# Tuning a nanobody against diphthamide biosynthesis protein 3

How do you grip a surface crowded with negative charge? This site on eukaryotic diphthamide biosynthesis protein 3 mixes glutamates and aspartates with a few nonpolar side chains. Carboxylates are comfortable in water, and a binder has to repay whatever hydration it takes from them.

The target sequence is: MSFYDEIEIEDMIFDADQGILTYPCPCGDKFQIALDDLKDGEEVAVCPSCSLMIKVIFDPEDLEQFEES

The starting nanobody is: QVQLVESGGGLVQAGDSLRLSCAASGRISSSHAMGWFRQALGKEREFVAVILGSRASTYYTDSVKGRFTISRDNAKNTVYLQMNSLKPEDTAVYYCARADEIILRRLGEASLYSYWGQGTQVTVSS

In silico complex, binder last:
């Protein structure tokens, strides 16, 4: 599996309304991964337009920063 | 467009406390970062504090940690900055700001914030 880049979760955009993390793709679209998928152990965000992939770098405890009370 | 209006500034003595308020004209959602910045005469605007989601995720610049507390009241669409143990170095115009994108590493950068209040003057005499 070949990643376009490895991105630290702190550099990603959190969309709380959709529950997703995004990052700009060179094709003009965005890499996307759901917060719930990250919680389930997924670490690959895929651009839906061009199918490039990035690896999301995080510790599991980092996910608590995105939880609502 | 969202409007942000600060209030609560004034002239105080070193060691005093003040509470700033920032009233927002629109709903503040969990997708927003609400922050306070300040600008002293002749200096660039600098980050003071930010509040994120409901888990009380807050971040402060080092010089105000332990003295300032940011909080929000969602029912009133209002963000507060409680400033204790004020020092002359805290003298500045304080601005409330909103970012529509939460990027954790960039919360201290003014360029992340799209909406700004007009500011409230805080003057701390020695």
């Amino acid at each position: 599996m070949s990643f376009y880049d490895e991105i630290e979760i702190e550099d990603m955009i959190f969309d709380a309304d959709q529950g997703i993390l995004t990052y700009p793709c060179p094709c003009g679209d965005k890499f996307q991964i759901a917060l719930d998928d990250l919680k389930d152990g997924e670490e690959v965000a895929v651009c839906p337009s061009c199918s490039l992939m990035i690896k999301v770098i995080f510790d599991p405890e980092d996910l608590e920063q995105f939880e609502e009370s | 467009q969202v409007q942000l209006v600060e209030s609560g500034g004034g002239l105080v003595q070193a060691g005093d406390s003040l509470r700033l308020s920032c009233a927002a004209s629109g709903r503040i959602s969990s997708s927003h970062a609400m922050g306070w910045f300040r600008q002293a005469l002749g200096k660039e605007r600098e980050f003071v504090a930010v509040i994120l989601g409901s888990r009380a995720s807050t971040y402060y610049t080092d010089s105000v940690k332990g003295r300032f507390t940011i909080s929000r009241d969602n029912a009133k669409n209002t963000v507060y900055l409680q400033m204790n143990s004020l020092k002359p170095e805290d003298t500045a115009v304080y601005y409330c700001a909103r970012a529509d994108e939460i990027i954790l590493r960039r919360l201290g950068e003014a360029s992340l914030y799209s909406y700004w209040g007009q500011g409230t003057q805080v003057t701390v005499s020695s």

Every structure and outcome here comes from computation on modelled complexes, and none is measured. Residues are numbered sequentially along each chain, without an antibody numbering scheme.

At the outset, the nanobody's CDR3 loop lies along the target's Glu8 to Phe14, CDR1 reaches target Asp17 and Glu68, and CDR2 meets the target's C-terminal stretch. Each round makes one or more swaps in the incumbent, the best design so far, and is judged against it.

1. What does L104P do in CDR3? Prediction: the variant binds worse. The binder's Leu104 rests against target Glu10, Gln65 and Phe66 and makes a backbone hydrogen bond with Glu10. Proline keeps the packing but loses that bond, probably because it has no amide hydrogen to donate. Binder Ser30 also lets go of target Glu68. Leucine stays.

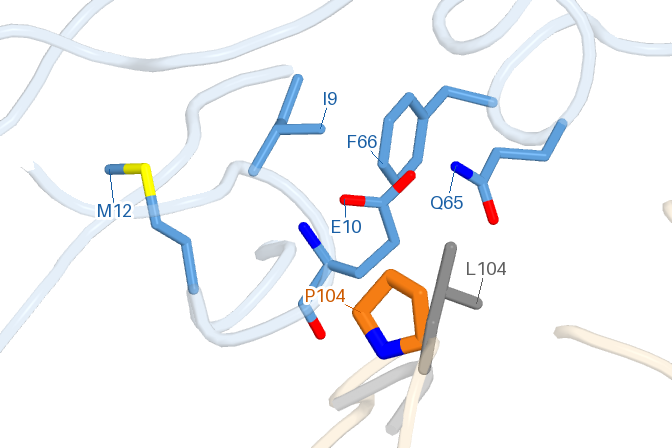
L104P near target Glu10, Gln65 and Phe66, with the old side chain in gray, the new one in orange and target residues in blue. The close-ups each come from a single predicted structure, whose polar contacts are dashed; the text counts only contacts that most of the models share.

2. How does R105A fare next door? Prediction: the modelled interaction gets weaker. Binder Arg105 forms salt bridges with target Glu8, Glu10 and Asp11, plus a backbone hydrogen bond to Glu10. Alanine has neither the charge nor the reach to serve this acidic cluster, and the model cannot place the variant reliably. Arginine stays.

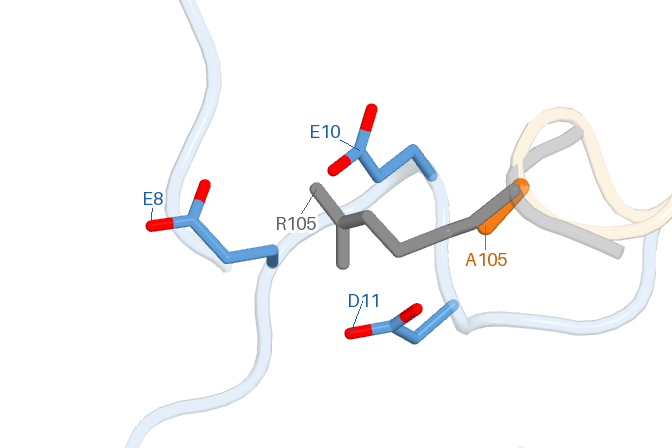
R105A beside target Glu8, Glu10 and Asp11.

3. What comes of I102F, also in CDR3? Prediction: it is highly advantageous. Binder Ile102 lies against target Phe14 and hydrogen bonds with it, backbone to backbone. Phenylalanine preserves both interactions and also reaches target Phe66, suggesting that a broad ring fills this aromatic patch better. The hydrogen bond to target Glu68 meanwhile passes from binder Ser30 to Ser29 and Ser31. This becomes the incumbent.

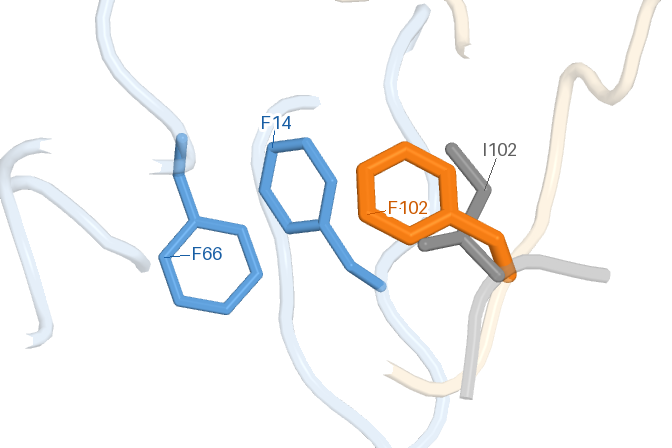
I102F with target Phe14 and Phe66.

4. What happens when S30N in CDR1 joins D100Y and L104F in CDR3? Prediction: the trio is severely damaging. In the incumbent, Ser30 only grazes the target's tail, Asp100 bonds to the backbone of target Ala16, and Leu104 sits against target Glu10, Gln65 and Phe66. The variant has no dependable docked structure. The added rings may crowd the interface, but no single swap can be blamed, and none is kept.

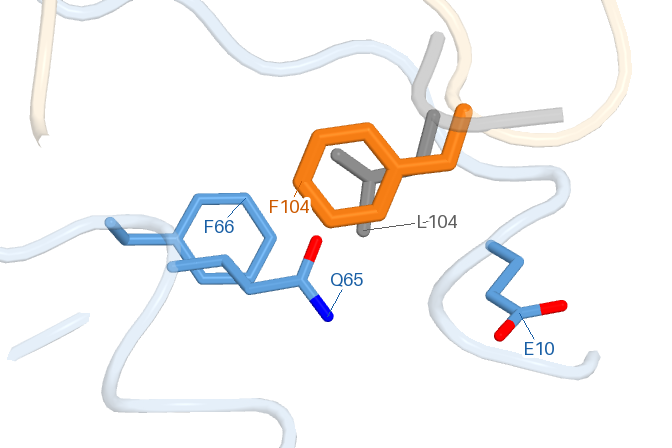
L104F with target Glu10, Gln65 and Phe66.

5. And L104N on its own? Prediction: it binds much worse. The model no longer settles on a convincing complex. Asparagine is close to leucine in size, but its polar amide is presumably a poor partner for target Phe66. Together with the proline result, this suggests that position 104 needs both a nonpolar side chain and an ordinary backbone. The swap is dropped.

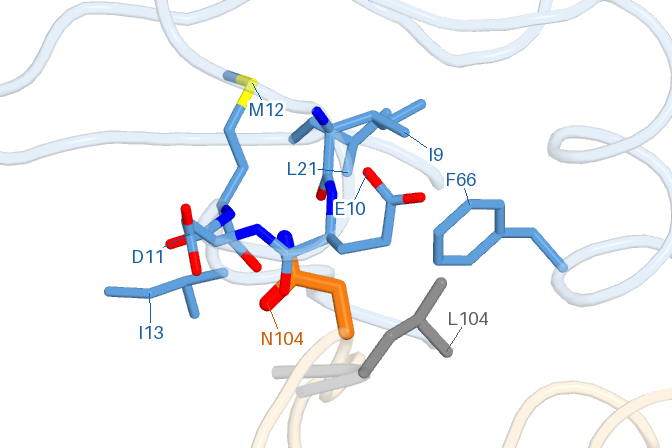
L104N laid onto the earlier design's pose, near target Glu10, Met12 and Phe66.

6. Where does R105Y lead? Prediction: the modelled interaction becomes far weaker. The incumbent's Arg105 pairs with target Glu8 and Asp11, whereas the tyrosine variant's placement is uncertain. Small and large neutral replacements have now both cost something, which points to positive charge as the likely requirement. Arg105 remains.

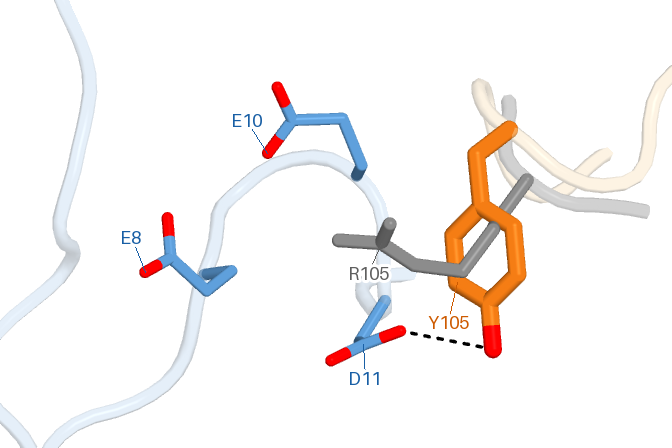
R105Y beside target Glu8, Glu10 and Asp11.

7. What is the effect of E101I in CDR3? Prediction: the variant is superior by the score. Binder Glu101 touches target Ile13 and Asp15, bringing like charges together. Isoleucine keeps the contact with Asp15 and gives up Ile13, so relief from repulsion is a plausible explanation. Binder Ser30 also gains hydrogen bonds to target Glu67 and Ser69, and binder Ser54 to target Glu64, although Ser31 loses contacts. Ile101 joins Phe102 in the incumbent.

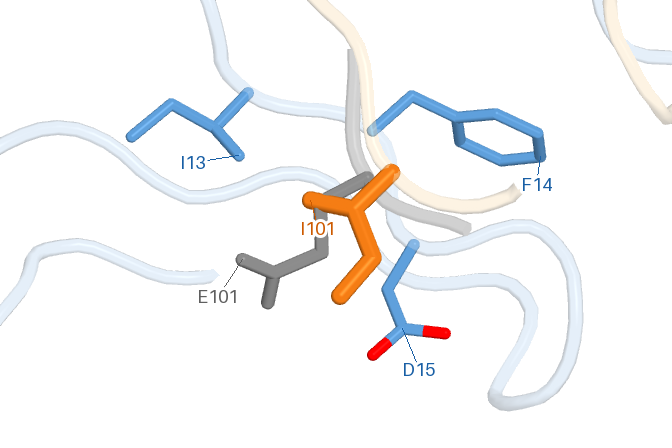
E101I with target Ile13, Phe14 and Asp15.

8. How does CDR2 respond to Y59N? Prediction: the design binds worse. Binder Tyr59 hydrogen bonds to target Gln65. Asparagine can make such bonds too, but it appears too short here and holds no lasting contact. Other contacts reshuffle, with binder Phe102 slipping off target Phe66. Tyrosine is retained.

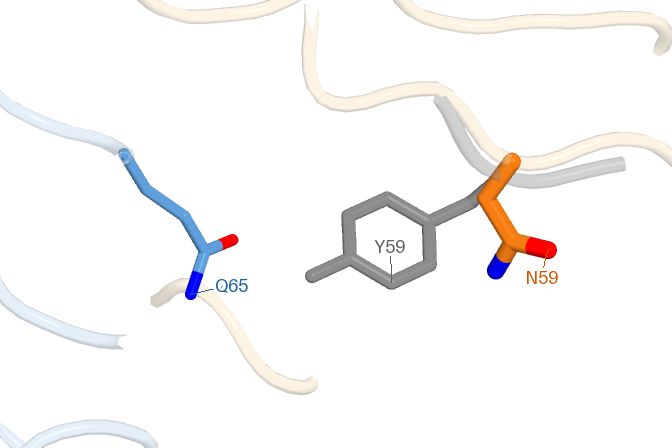
Y59N with target Gln65.

9. What if F102I restores the original residue? Prediction: the result is far inferior by the score. Isoleucine still holds target Phe14 but does not reach Phe66. The binder shifts, and its Ser30 loses hydrogen bonds to the target's tail. This mirrors round 3 in a new background and supports keeping the ring.

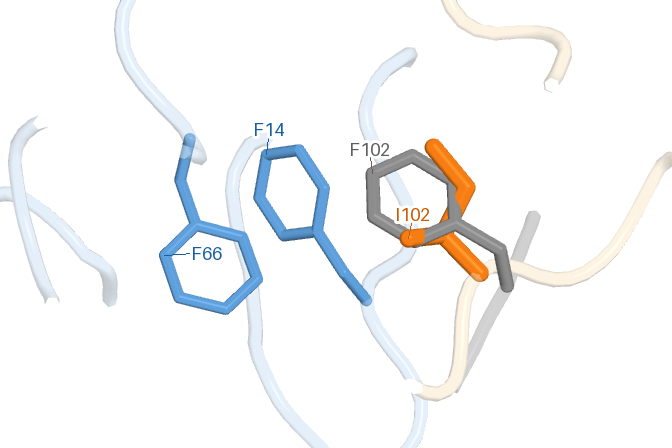
F102I with target Phe14 and Phe66.

10. What does D100Y do alone? Prediction: it is strongly damaging. Binder Asp100 sits near the like charge of target Asp17. Tyrosine removes that pairing and keeps the backbone bond to target Ala16, yet contacts with target Glu64, Phe66 and Glu67 disappear elsewhere. Perhaps the bulky ring disturbs how the loops sit, outweighing any electrostatic relief. The incumbent stands.

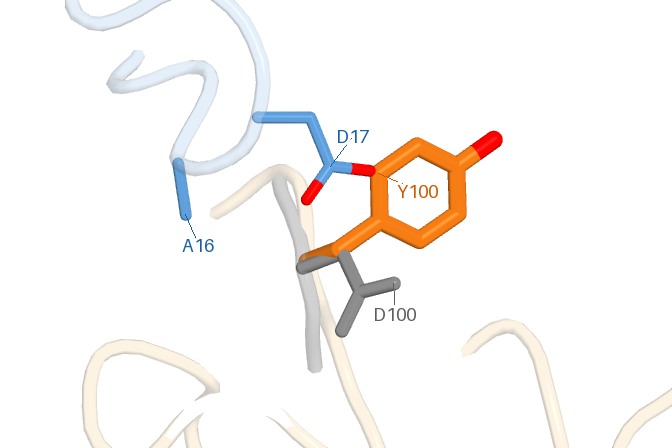
D100Y with target Ala16 and Asp17.

11. How does I103K play out in CDR3? Prediction: the modelled interaction weakens sharply. Binder Ile103 nestles against target Asp11, Met12 and Ile13, while the lysine variant yields no trustworthy arrangement. Despite the nearby aspartate, this spot seems to suit a branched hydrocarbon, and a charged amine may be costly to bury there. Isoleucine stays.

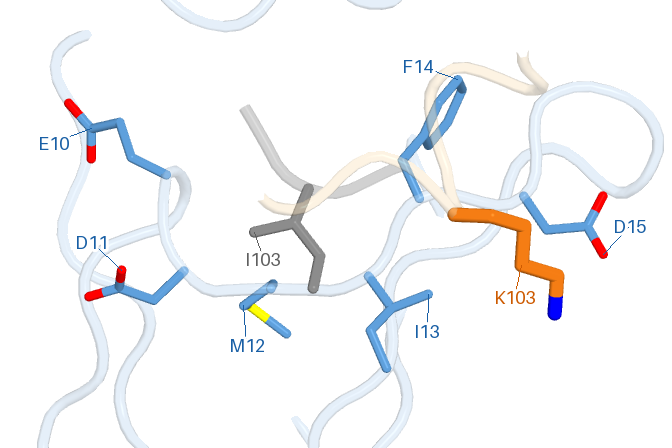
I103K laid onto the earlier design's pose, near target Asp11, Met12 and Ile13.

12. What about S54A in CDR2 together with I101E and F102I? Prediction: the combination binds far worse. Ala54 loses serine's side-chain hydrogen bond to target Glu67 and its backbone bond to target Glu64. Glu101 brings back the like charge beside target Asp15, and Ile102 falls short of target Phe66. The two reversions undo earlier gains and could explain the drop, so alanine's own effect is unknown. All three are discarded.

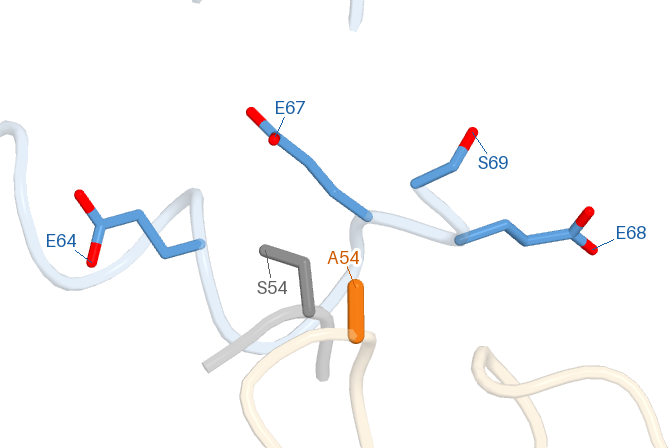
S54A with target Glu64, Glu67, Glu68 and Ser69.

13. What follows from H32S in CDR1? Prediction: it is inferior by the score. Binder His32 hydrogen bonds to target Asp17, whereas serine merely brushes target Ala16, apparently lacking the reach. Binder Ser30 and Ser54 also lose hydrogen bonds near the target's C terminus. Histidine is kept.

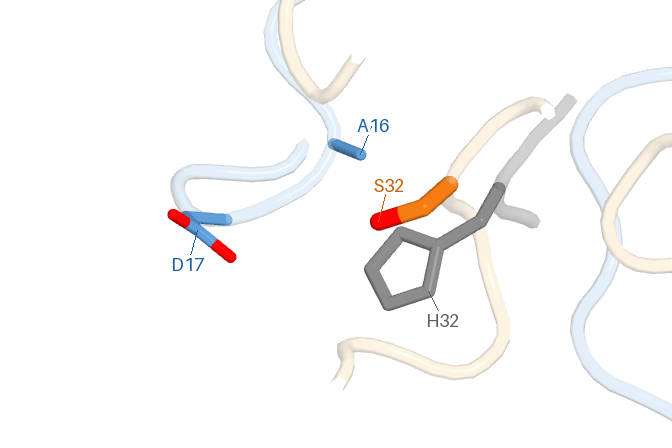
H32S with target Ala16 and Asp17.

14. How do S31A, S54R and D100T, one in each CDR, work together? Prediction: the modelled interaction gets stronger. Arg54 keeps serine's backbone bonds to target Glu64 and Glu67 and adds salt bridges to both. Thr100 retains the backbone bond to target Ala16 without putting a negative charge by target Asp17, and with much less bulk than tyrosine. Ala31, like the serine before it, only skims the surface.

The charge changes are plausible contributors, but neither is tested alone. Binder Phe102 also loses touch with target Phe66, so that contact is evidently not the whole story. All three swaps enter the incumbent.

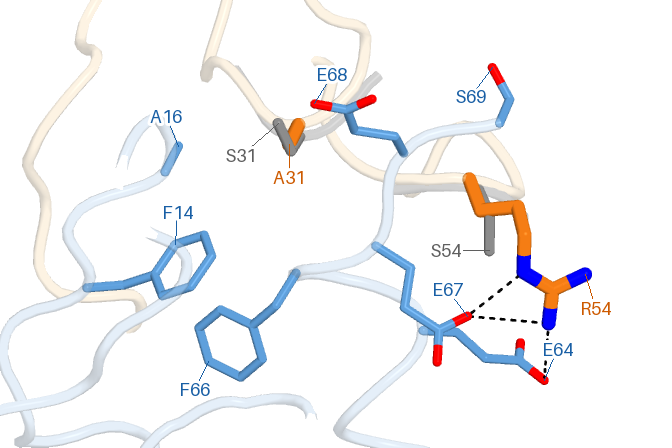
S54R and S31A with target Phe14, Ala16, Glu64, Glu67 and Glu68.

15. What does I103V change? Prediction: it is tolerated, scoring about level with the incumbent. Valine keeps isoleucine's contacts with target Asp11 and Ile13 and touches Met12, while binder Phe102 regains target Phe66. Unlike lysine, valine preserves the branched, nonpolar character, which may be what matters. With no clear gain, Ile103 stays.

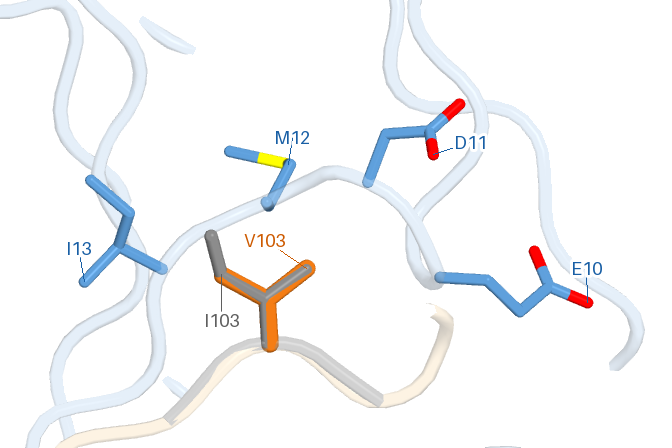
I103V with target Asp11, Met12 and Ile13.

16. What is the outcome of S30N, R54K and L104Q? Prediction: the set is very damaging. Asn30 trades serine's hydrogen bonds to target Ser69 for contact with target Glu68. Lys54 keeps the salt bridge to target Glu67 but loses the one to Glu64. Gln104 hydrogen bonds to target Gln65 while giving up target Phe66 and the backbone bond to Glu10. That echoes the earlier trouble at position 104, though the blame cannot be divided. The incumbent is unchanged.

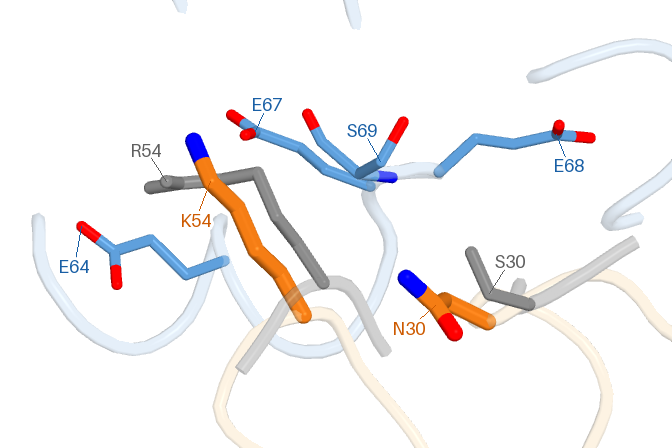
R54K and S30N with target Glu64, Glu67, Glu68 and Ser69.

17. What do A31R, G53D and Y59L do across CDR1 and CDR2? Prediction: the variant binds much worse. Arg31 gains a salt bridge to target Glu68 but approaches the like charge of target Lys39. Asp53 makes only glancing contact, as glycine did, while putting a carboxylate near target Glu67 and Glu68. Leu59 cannot make tyrosine's hydrogen bond to target Gln65. Any of these could contribute, and none is carried forward.

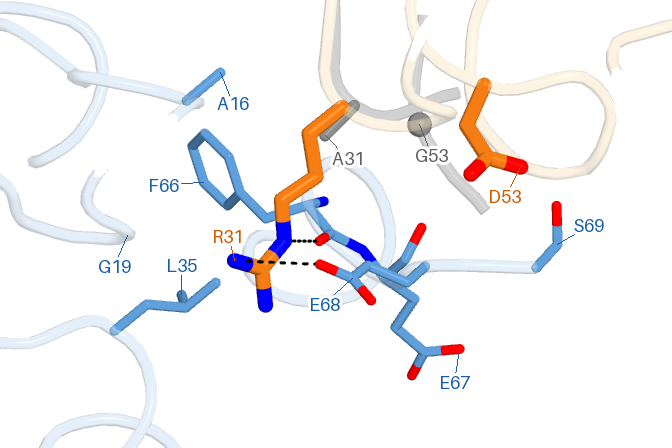
A31R and G53D with target Phe66, Glu67, Glu68 and Ser69.

The best design overall is the one from round 14, carrying S31A, S54R, D100T, E101I and I102F. It is predicted to bind far better than the starting nanobody, and its modelled interface is a confident one.

Its sequence is: QVQLVESGGGLVQAGDSLRLSCAASGRISSAHAMGWFRQALGKEREFVAVILGRRASTYYTDSVKGRFTISRDNAKNTVYLQMNSLKPEDTAVYYCARATIFILRRLGEASLYSYWGQGTQVTVSS

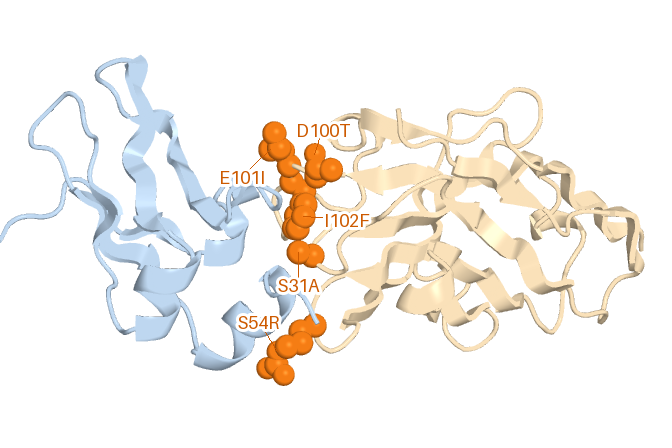
The whole final complex, with the target in pale blue, the binder in pale orange and side chains that differ from the start as orange spheres.

So what does this target want? The predictions favor a CDR3 that hydrogen bonds through its backbone to target Glu10, Phe14 and Ala16 and presents a nonpolar run of side chains. That means isoleucine at 101, an aromatic ring at 102 by target Phe14, isoleucine or valine at 103, and leucine at 104 against target Phe66.

Around that core, they favor Arg105 facing target Glu8 and Asp11, with His32 and Tyr59 reaching target Asp17 and Gln65. Arg54 beside target Glu64 and Glu67 and a small neutral residue at 100 also look suitable, though they are supported only as part of a group.

The predictions argue against an acid at 101, a bulky ring at 100, proline or a polar amide at 104, neutral replacements at 105, and short side chains at 32 or 59. Even on this acidic surface, positive charge is favored only in particular places: it suits the carboxylate cluster facing 105, but not the nonpolar seat at 103.